# Designing a minibinder against an NPC2-like protein

The target was Protein NPC2 like protein from Meliponini.

Target sequence: MSKTVCELIPNTNTTIKIGFTIDKDVSKVTAVVHGIIMNISIPFPLPNPNACETADSGIQCPLKKGDTLYYKNTLTVLKSYPKVNVIVKWQLKDENNEDIICVLIPSRIK

Starting binder sequence: MRFRIYYPRKGDEEPLLIVANEGYELKIYRIIGDNYREIPESELPNPELFEEAKKDFNKYKEYYESKGYKVIPIEVEIEN

Predicted structure:
């Protein structure tokens, strides 16, 4: 049976890579992450939310419509996190706080 | 783990998120503010298109593009 749920392992790092072609010119890219547990959206603060200023993020601003990008970031899964099913919502937002992309990642904290 | 997501958008409508897990699963979500709602197959306006899309998602992409949506394909990879 193929896995459809991303397993998040405590005391490990998890790397997300998001590939897409941007559909508008963008001068700033801010990553915003929420964990959705039982339909309650809980903010997940990132230490490095500004992708333009994050080394190895795959984002070099400004971005031009038609650019193909491979955003990368690494999360540390803390042992203190509850062991529940969670939908990880990962957004990249432009300078006007409007979505560039939005992904939902069904996950389980083990 | 790797999957493909399609993100049709049109104006101010709440976005759809179409998640295709290669080989097994096609799921549709409506994004509502900071939350989401999975759209069951029974609520889709064109169930025959949905069945075709399980085999060849380009048909679903073409449908939404013909309705004026911008369809952004997104590839996601998760590595532990």
């Amino acid at each position: 049976m193929s896995k459809t749920v991303c397993e998040l392992i405590p005391n490990t790092n998890t790397t997300i890579k998001i590939g897409f072609t941007i559909d508008k010119d963008v001068s700033k890219v801010t990553a915003v992450v929420h964990g959705i547990i039982m339909n309650i959206s809980i903010p997940f603060p990132l230490p490095n939310p500004n992708a333009c200023e994050t080394a190895d993020s795959g984002i070099q601003c400004p971005l031009k419509k038609g650019d193909t990008l491979y955003y990368k970031n690494t999360l540390t899964v803390l042992k203190s996190y509850p062991k529940v099913n969670v939908i990880v919502k990962w957004q990249l937002k432009d300078e006007n706080n409007e979505d560039i992309i939005c992904v939902l990642i069904p996950s389980r904290i083990k | 783990m790797r999957f493909r997501i399609y993100y049709p958008r049109k104006g101010d409508e709440e976005p759809l998120l179409i998640v295709a897990n290669e080989g097994y699963e096609l799921k549709i979500y409506r994004i509502i503010g900071d939350n989401y709602r999975e759209i069951p197959e029974s609520e889709l306006p064109n169930p025959e298109l949905f069945e075709e899309a399980k085999k060849d998602f380009n048909k679903y992409k073409e449908y939404y593009e013909s309705k004026g949506y911008k369809v952004i394909p997104i590839e996601v990879e998760i590595e532990n």

All structures and effects described here came from computation, and none was measured in the laboratory.

## The binder's terminal strands

The first mutant was M1D+E75D. Binder M1 lay against target T4, V5 and C6, while binder E75 paired through its backbone with target G19. Predicted affinity was essentially unchanged, so the starting design remained the parent sequence, the best design so far and the basis for further edits. D1 only grazed C6, D75 kept the pairing, and binder N80 gained a hydrogen bond to target T14. The methionine's packing appeared dispensable here, and a backbone bond can survive a change of side chain.

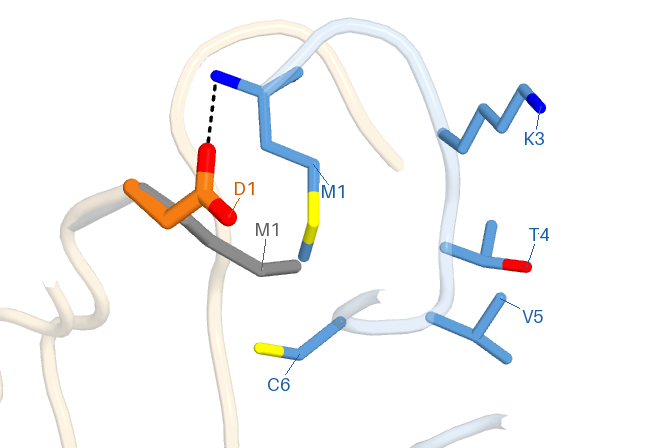
M1D near target M1, K3, T4, V5 and C6, with the old side chain in gray, the new one in orange and target residues in blue. Only one of the repeated predictions is pictured each time, with dashes for its possible hydrogen bonds; the discussion ignores those that don't recur across predictions.

V76Y+E79L+N80Y altered the binder's other end. V76 had touched target I16, E79 had paired with target T15 and formed a salt bridge with K17, and N80 had hydrogen-bonded to the backbone of target E7. This mutant greatly underperformed in silico and was discarded. It could not be placed reliably on the target. Crowding by the tyrosines and loss of the salt bridge were both plausible causes.

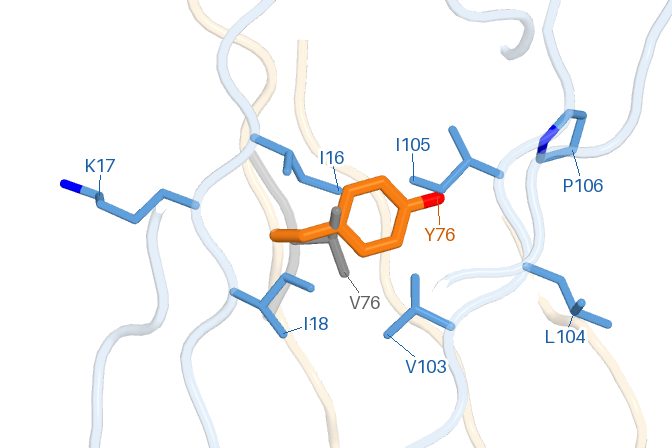
V76Y beside target I16 to I18 and V103 to P106.

Y7F removed the hydroxyl from a binder tyrosine that hydrogen-bonded to target D99 and rested on I101 and C102. Predicted affinity stayed about level, and the edit was not kept. F7 retained the packing without the hydrogen bond, which suggested that the hydroxyl contributed little.

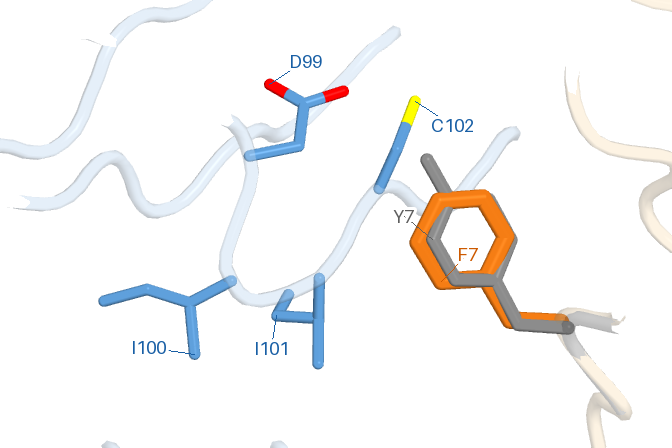
Y7F with target D99, I100, I101 and C102.

N80R replaced only the binder's terminal asparagine, the partner of the target E7 backbone. Predicted affinity decreased, and the parent sequence was retained. No dependable binding mode emerged. Perhaps a short amide reached that backbone more readily than a long, charged arginine could.

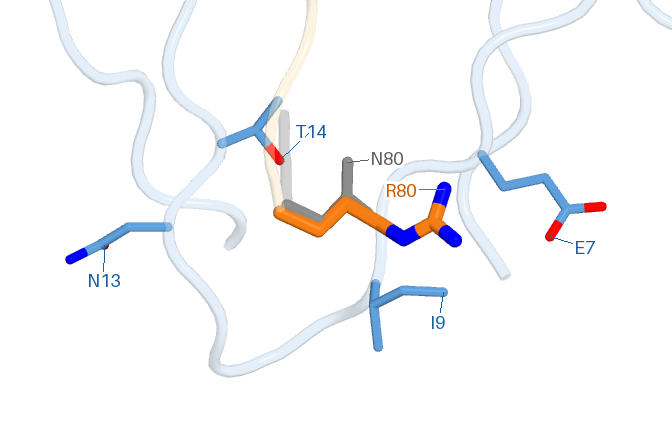
N80R near target E7, I9, N13 and T14.

## Strand 2 and the pairing edge of strand 5

In L17P+E75Q+V76T, the edits fell on binder residues that contacted target V103 and L104 (L17), G19 (E75) and I16 (V76). The mutant was expected to be a much weaker binder and was dropped. Its position on the target was uncertain. Proline lacks a backbone NH and may have distorted strand 2, while threonine made a nonpolar contact more polar, but their effects could not be separated.

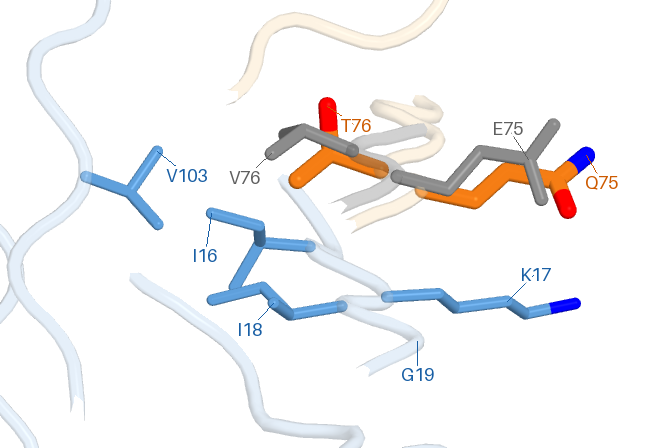
V76T and E75Q with target I16, K17, I18, G19 and V103.

R9F+L17V+I78E changed binder R9, which only brushed target D99, along with L17 on target V103 and L104, and I78 on target C6, I16 and I105. Predicted affinity was lower, so none of the edits was kept. The modelled complex was too uncertain to assign contacts. One possible cost was placing a carboxylate among the nonpolar neighbours of I78.

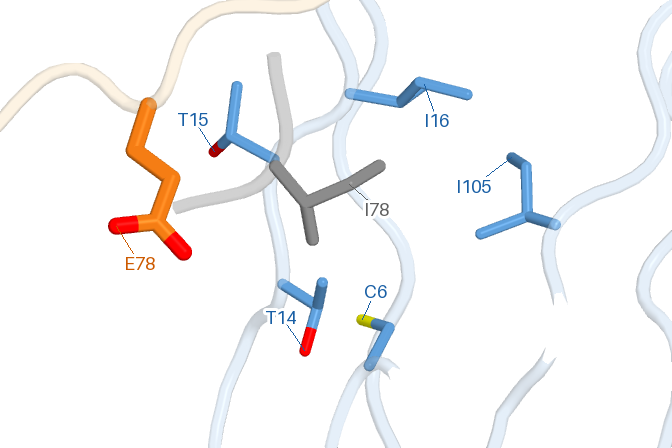
I78E, with the mutant laid onto the earlier design's pose, near target C6, T14, T15, I16 and I105.

M1E+L17R+Y24D put charges where the binder had touched target T4 to C6 (M1), V103 and L104 (L17), and S2 (Y24). It underperformed the parent sequence in silico and was set aside. No clear pose was found. Since an acid at position 1 had been tolerated earlier, suspicion fell more on the other edits.

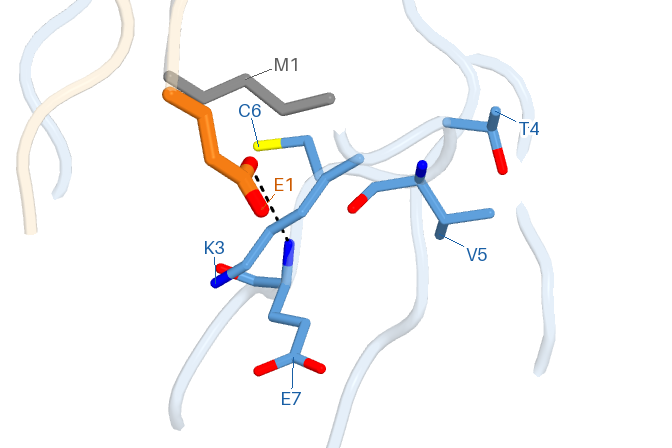
M1E alongside target K3 to E7.

N35Q+E79S+N80D edited polar contacts: binder N35 with target N39, binder E79 with target T15 and K17, and binder N80 with the target E7 backbone. Predicted affinity decreased, and the mutant was rejected. Its docking was unresolved. Although every replacement was polar, each changed reach or charge, on which hydrogen bonds and salt bridges depend.

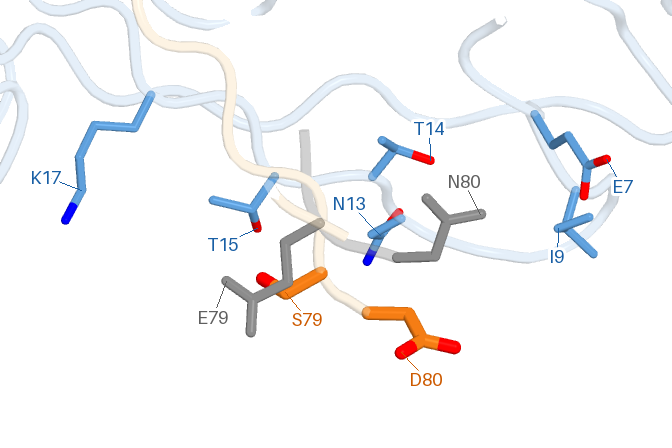
E79S and N80D near target E7, I9, N13, T14, T15 and K17.

Binder I72, in strand 5, made only glancing contact with target T21, D23 and I100. Its replacement, I72P, gave a lower predicted affinity and was not adopted. The mutant had no well-defined pose. With so little direct contact to lose, the likelier explanation was that proline disturbed the strand leading into the backbone pairing.

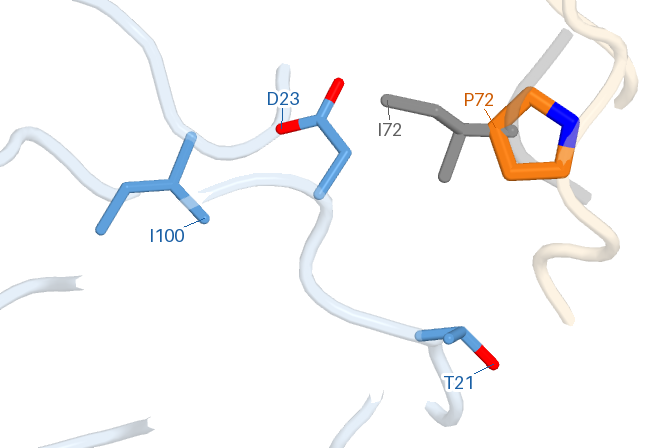
I72P with target T21, D23 and I100.

## Contacts with the target's loops

N35Y put an aromatic ring in place of the binder asparagine that leaned on target N39 and hydrogen-bonded to its backbone. The mutant was expected to be a weaker binder, and the parent sequence stood. No trustworthy contacts could be assigned. Together with the earlier mutant containing N35Q, this suggested that the site suited a short amide better than a larger side chain.

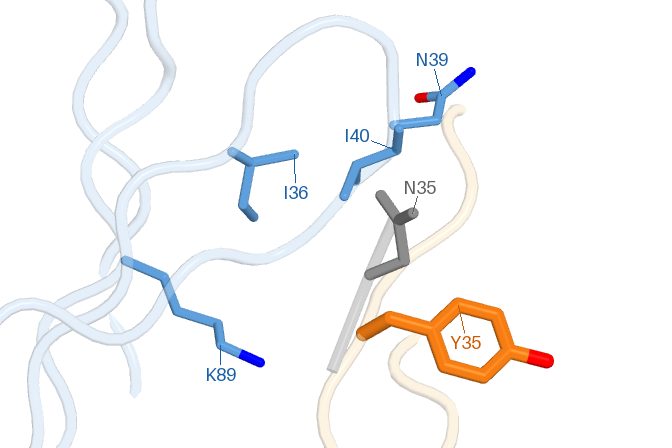
N35Y among target I36, N39, I40 and K89.

N21S shortened a binder side chain that hydrogen-bonded to the backbone of target K3. Predicted affinity increased, and this mutant became the parent sequence. S21 scarcely reached target K3 and T4. Elsewhere, binder M1 gained contact with target K3 and binder V76 with target I18, while binder Y24 left target S2. The smaller residue may have let neighbouring segments settle, but the contacts did not clearly explain the gain.

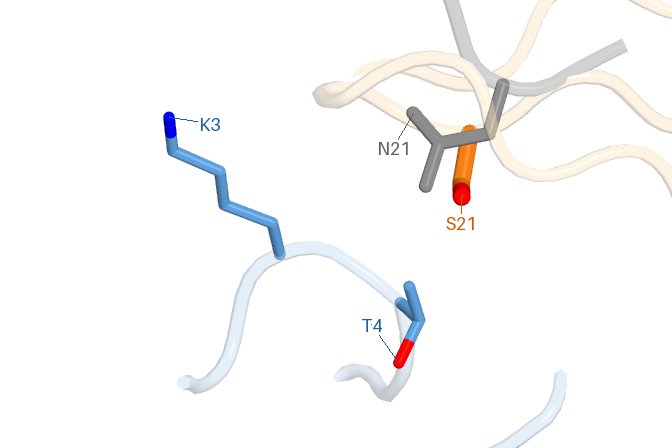
N21S next to target K3 and T4.

## The hydrophobic centre and its polar flanks

I74N introduced an amide where binder I74 sat against target I101 and V103. Predicted affinity decreased sharply, and the edit was discarded. The complex could no longer be modelled with confidence. Asparagine is costly to remove from water without hydrogen-bond partners, which those aliphatic side chains could not supply, so this position probably needed a hydrophobic residue.

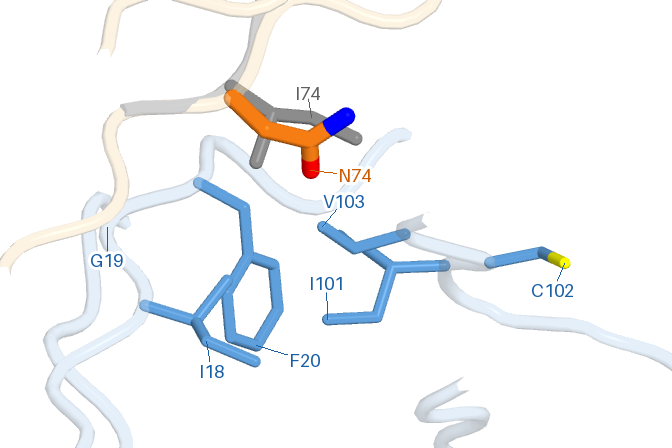
I74N with target I18, G19, F20, I101, C102 and V103.

E22D+E25Q+E79A changed binder glutamates. E22 and E25 had lightly touched target K3 and T4, respectively, and E79 had paired with target T15 and formed the salt bridge to K17. The mutant underperformed in silico and was not carried forward. D22 grazed target S2, Q25 rested on T4, and A79 kept the backbone pairing but lost the salt bridge. That loss was the most visible explanation, although E79A was not tested alone.

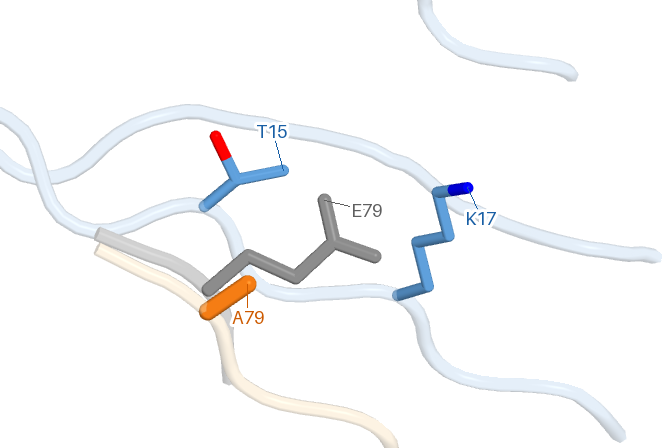
E79A opposite target T15 and K17.

L17D placed an acid where the binder's leucine covered target V103 and L104. Predicted affinity was far lower, and the parent sequence kept its leucine. D17 made no persistent contact with the target. Binder Y7 also lost its contact with target I101, binder I31 with target C102, and binder D34 its backbone hydrogen bond to target S41. In this sequence, an uncompensated charge beside a nonpolar patch seemed to loosen the wider interface.

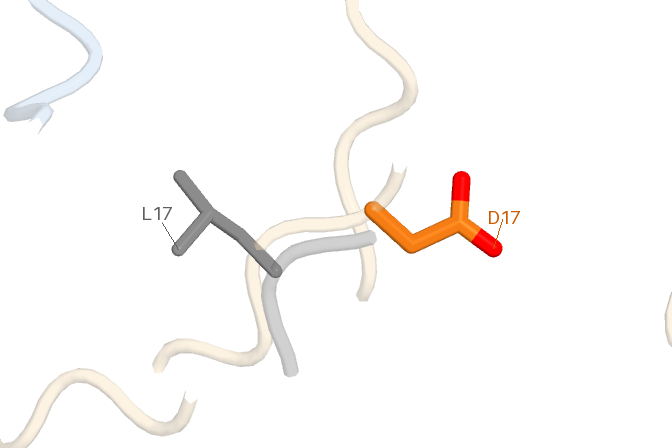
L17D, with the old binder laid onto the new pose and no target residue close enough to be drawn.

Y6L+G11P+E75T combined edits at binder Y6 and G11, neither in steady contact with the target, with one at E75, the backbone partner of target G19. The mutant outperformed the parent sequence in silico and replaced it. L6 and P11 stayed clear of the target and T75 kept the pairing, while binder S21 settled onto target T4 and binder I72 onto target I101. Threonine favors strands and proline can stiffen loops, so the benefit may have come through the binder's own structure. No single edit could be credited.

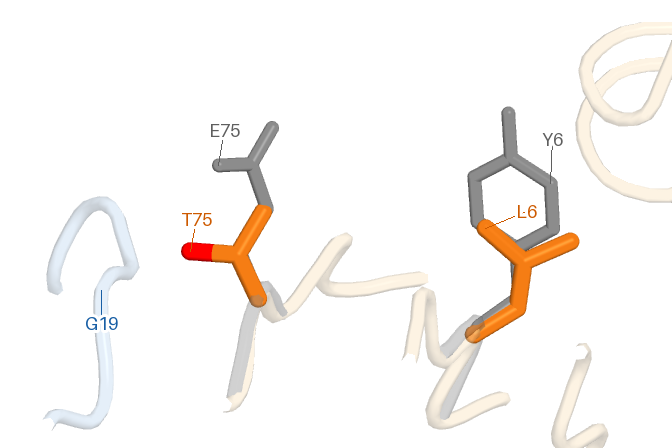
E75T and Y6L, shown with target G19.

L17D+K27R changed binder L17, then lying on target C102, V103 and L104, together with binder K27, which had no lasting target contact. Predicted affinity was higher, and both edits entered the parent sequence. D17 touched V103 and hydrogen-bonded to the L104 backbone. R27 lay against target K3 and P106 and hydrogen-bonded to the T4 backbone, while binder E25 gained packing on K3 and hydrogen bonding to T4. Some packing was lost at binder S21, V76 and I78.

Arginine on the neighbouring strand may have offset the aspartate's charge while securing the target's N-terminal segment. However, K27R was never tested alone, and the parent sequence had also acquired Y6L+G11P+E75T since the single L17D mutant. The effect of aspartate evidently depended on its surroundings.

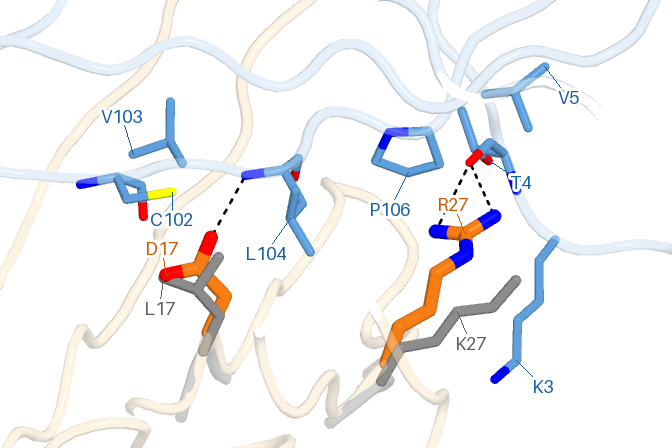
L17D and K27R with target K3, T4, V5, C102, V103, L104 and P106.

## Strand 3 and positions outside the interface

P8V+S66K edited binder residues in strand 1 and helix 2 that did not engage the target. The mutant performed about the same in silico and was not kept. Neither new side chain made steady contact, and a new salt bridge between binder K70 and target D23 brought no evident advantage.

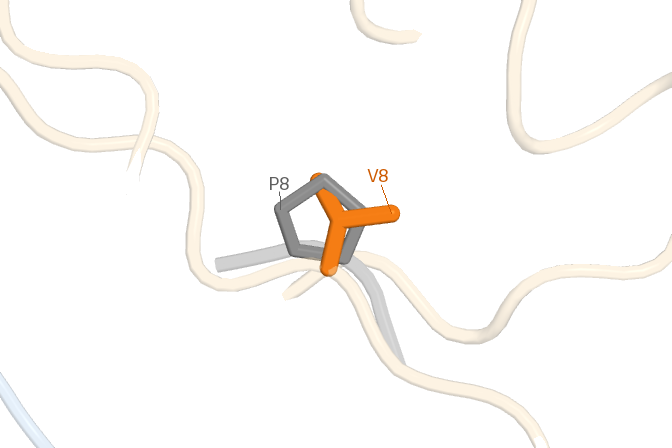
P8V, with no target residue near enough to be drawn.

Y29F removed the hydroxyl from a binder ring resting on target L104. Predicted affinity barely changed, so tyrosine stayed. F29 touched target I87 and P106 as well as L104, but hydrogen bonds from binder L26 to target K3 and from binder R27 to target T4 disappeared. The added packing and lost polar contacts may have cancelled out.

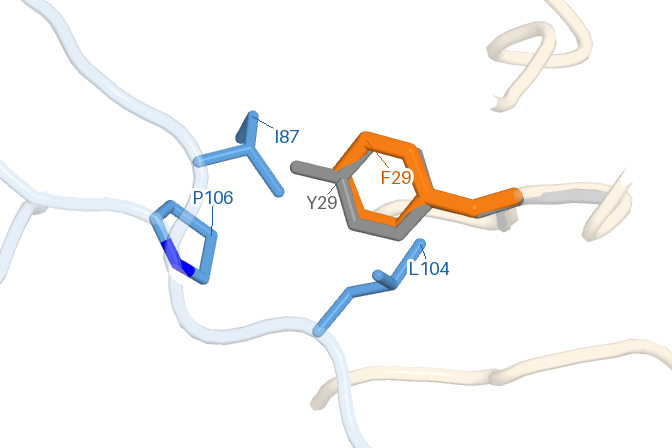
Y29F beside target I87, L104 and P106.

A20L enlarged a binder residue in strand 2 that had no regular target contact. The mutant was expected to bind about as well as the parent sequence, which was retained. L20 likewise stayed out of the interface, which probably explained the indifference. Binder I78 regained contact with target I16, while binder L26 lost its backbone hydrogen bond to target K3.

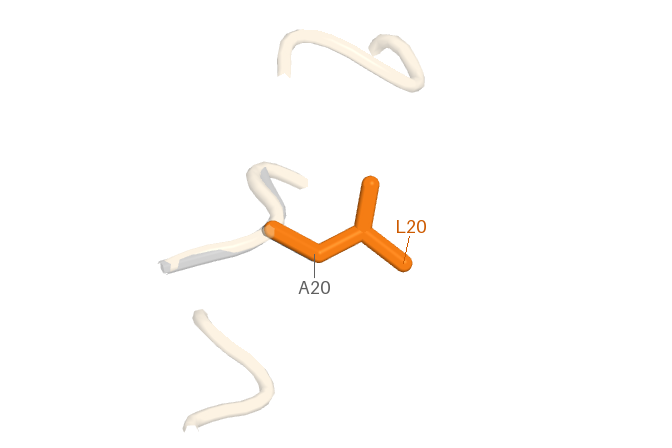
A20L, with no target residue within drawing range.

## The whole interface

The best design was the parent sequence established by L17D+K27R, carrying Y6L+G11P+L17D+N21S+K27R+E75T in all. It greatly outperformed the starting design in silico, and its interface was predicted with confidence.

Final binder sequence: MRFRILYPRKPDEEPLDIVASEGYELRIYRIIGDNYREIPESELPNPELFEEAKKDFNKYKEYYESKGYKVIPITVEIEN

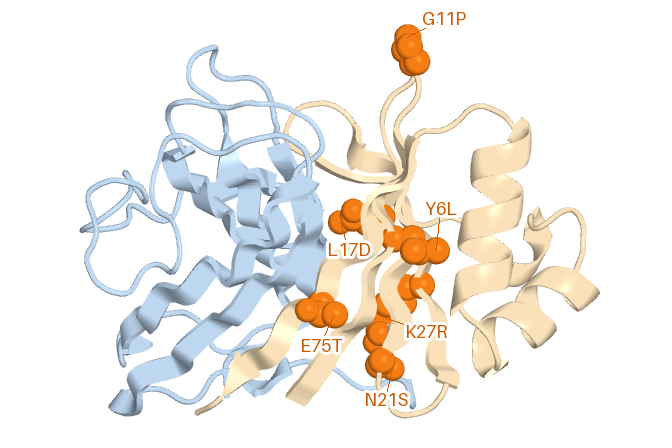
The final complex, with the target in pale blue, the binder in pale orange and side chains that differ from the start as orange spheres.

The predictions favored a binder strand paired with the target's, through the backbones of binder T75, E77 and E79 and target G19, K17 and T15. Beside it, they favored nonpolar side chains over target I101 to P106, supplied by binder F3, I5, Y7, Y29, I31, Y36, I72, I74 and V76. The evidence was clearest for a hydrophobic residue at 74, while either tyrosine or phenylalanine served at 7 and 29.

Around this centre, the predictions favored asparagine at binder positions 35 and 80, serine at 21, and probably glutamate at 79, facing target K17. Aspartate at 17 was favored only in a sequence that also had arginine at 27, which joined binder E25 in holding target K3 and T4. The changes to avoid were a polar residue at 74, a bulky one at 35 or 80, proline at 72 and an unsupported aspartate at 17. Combined edits also cast doubt on proline at 17, tyrosine or threonine at 76 and an acid at 78.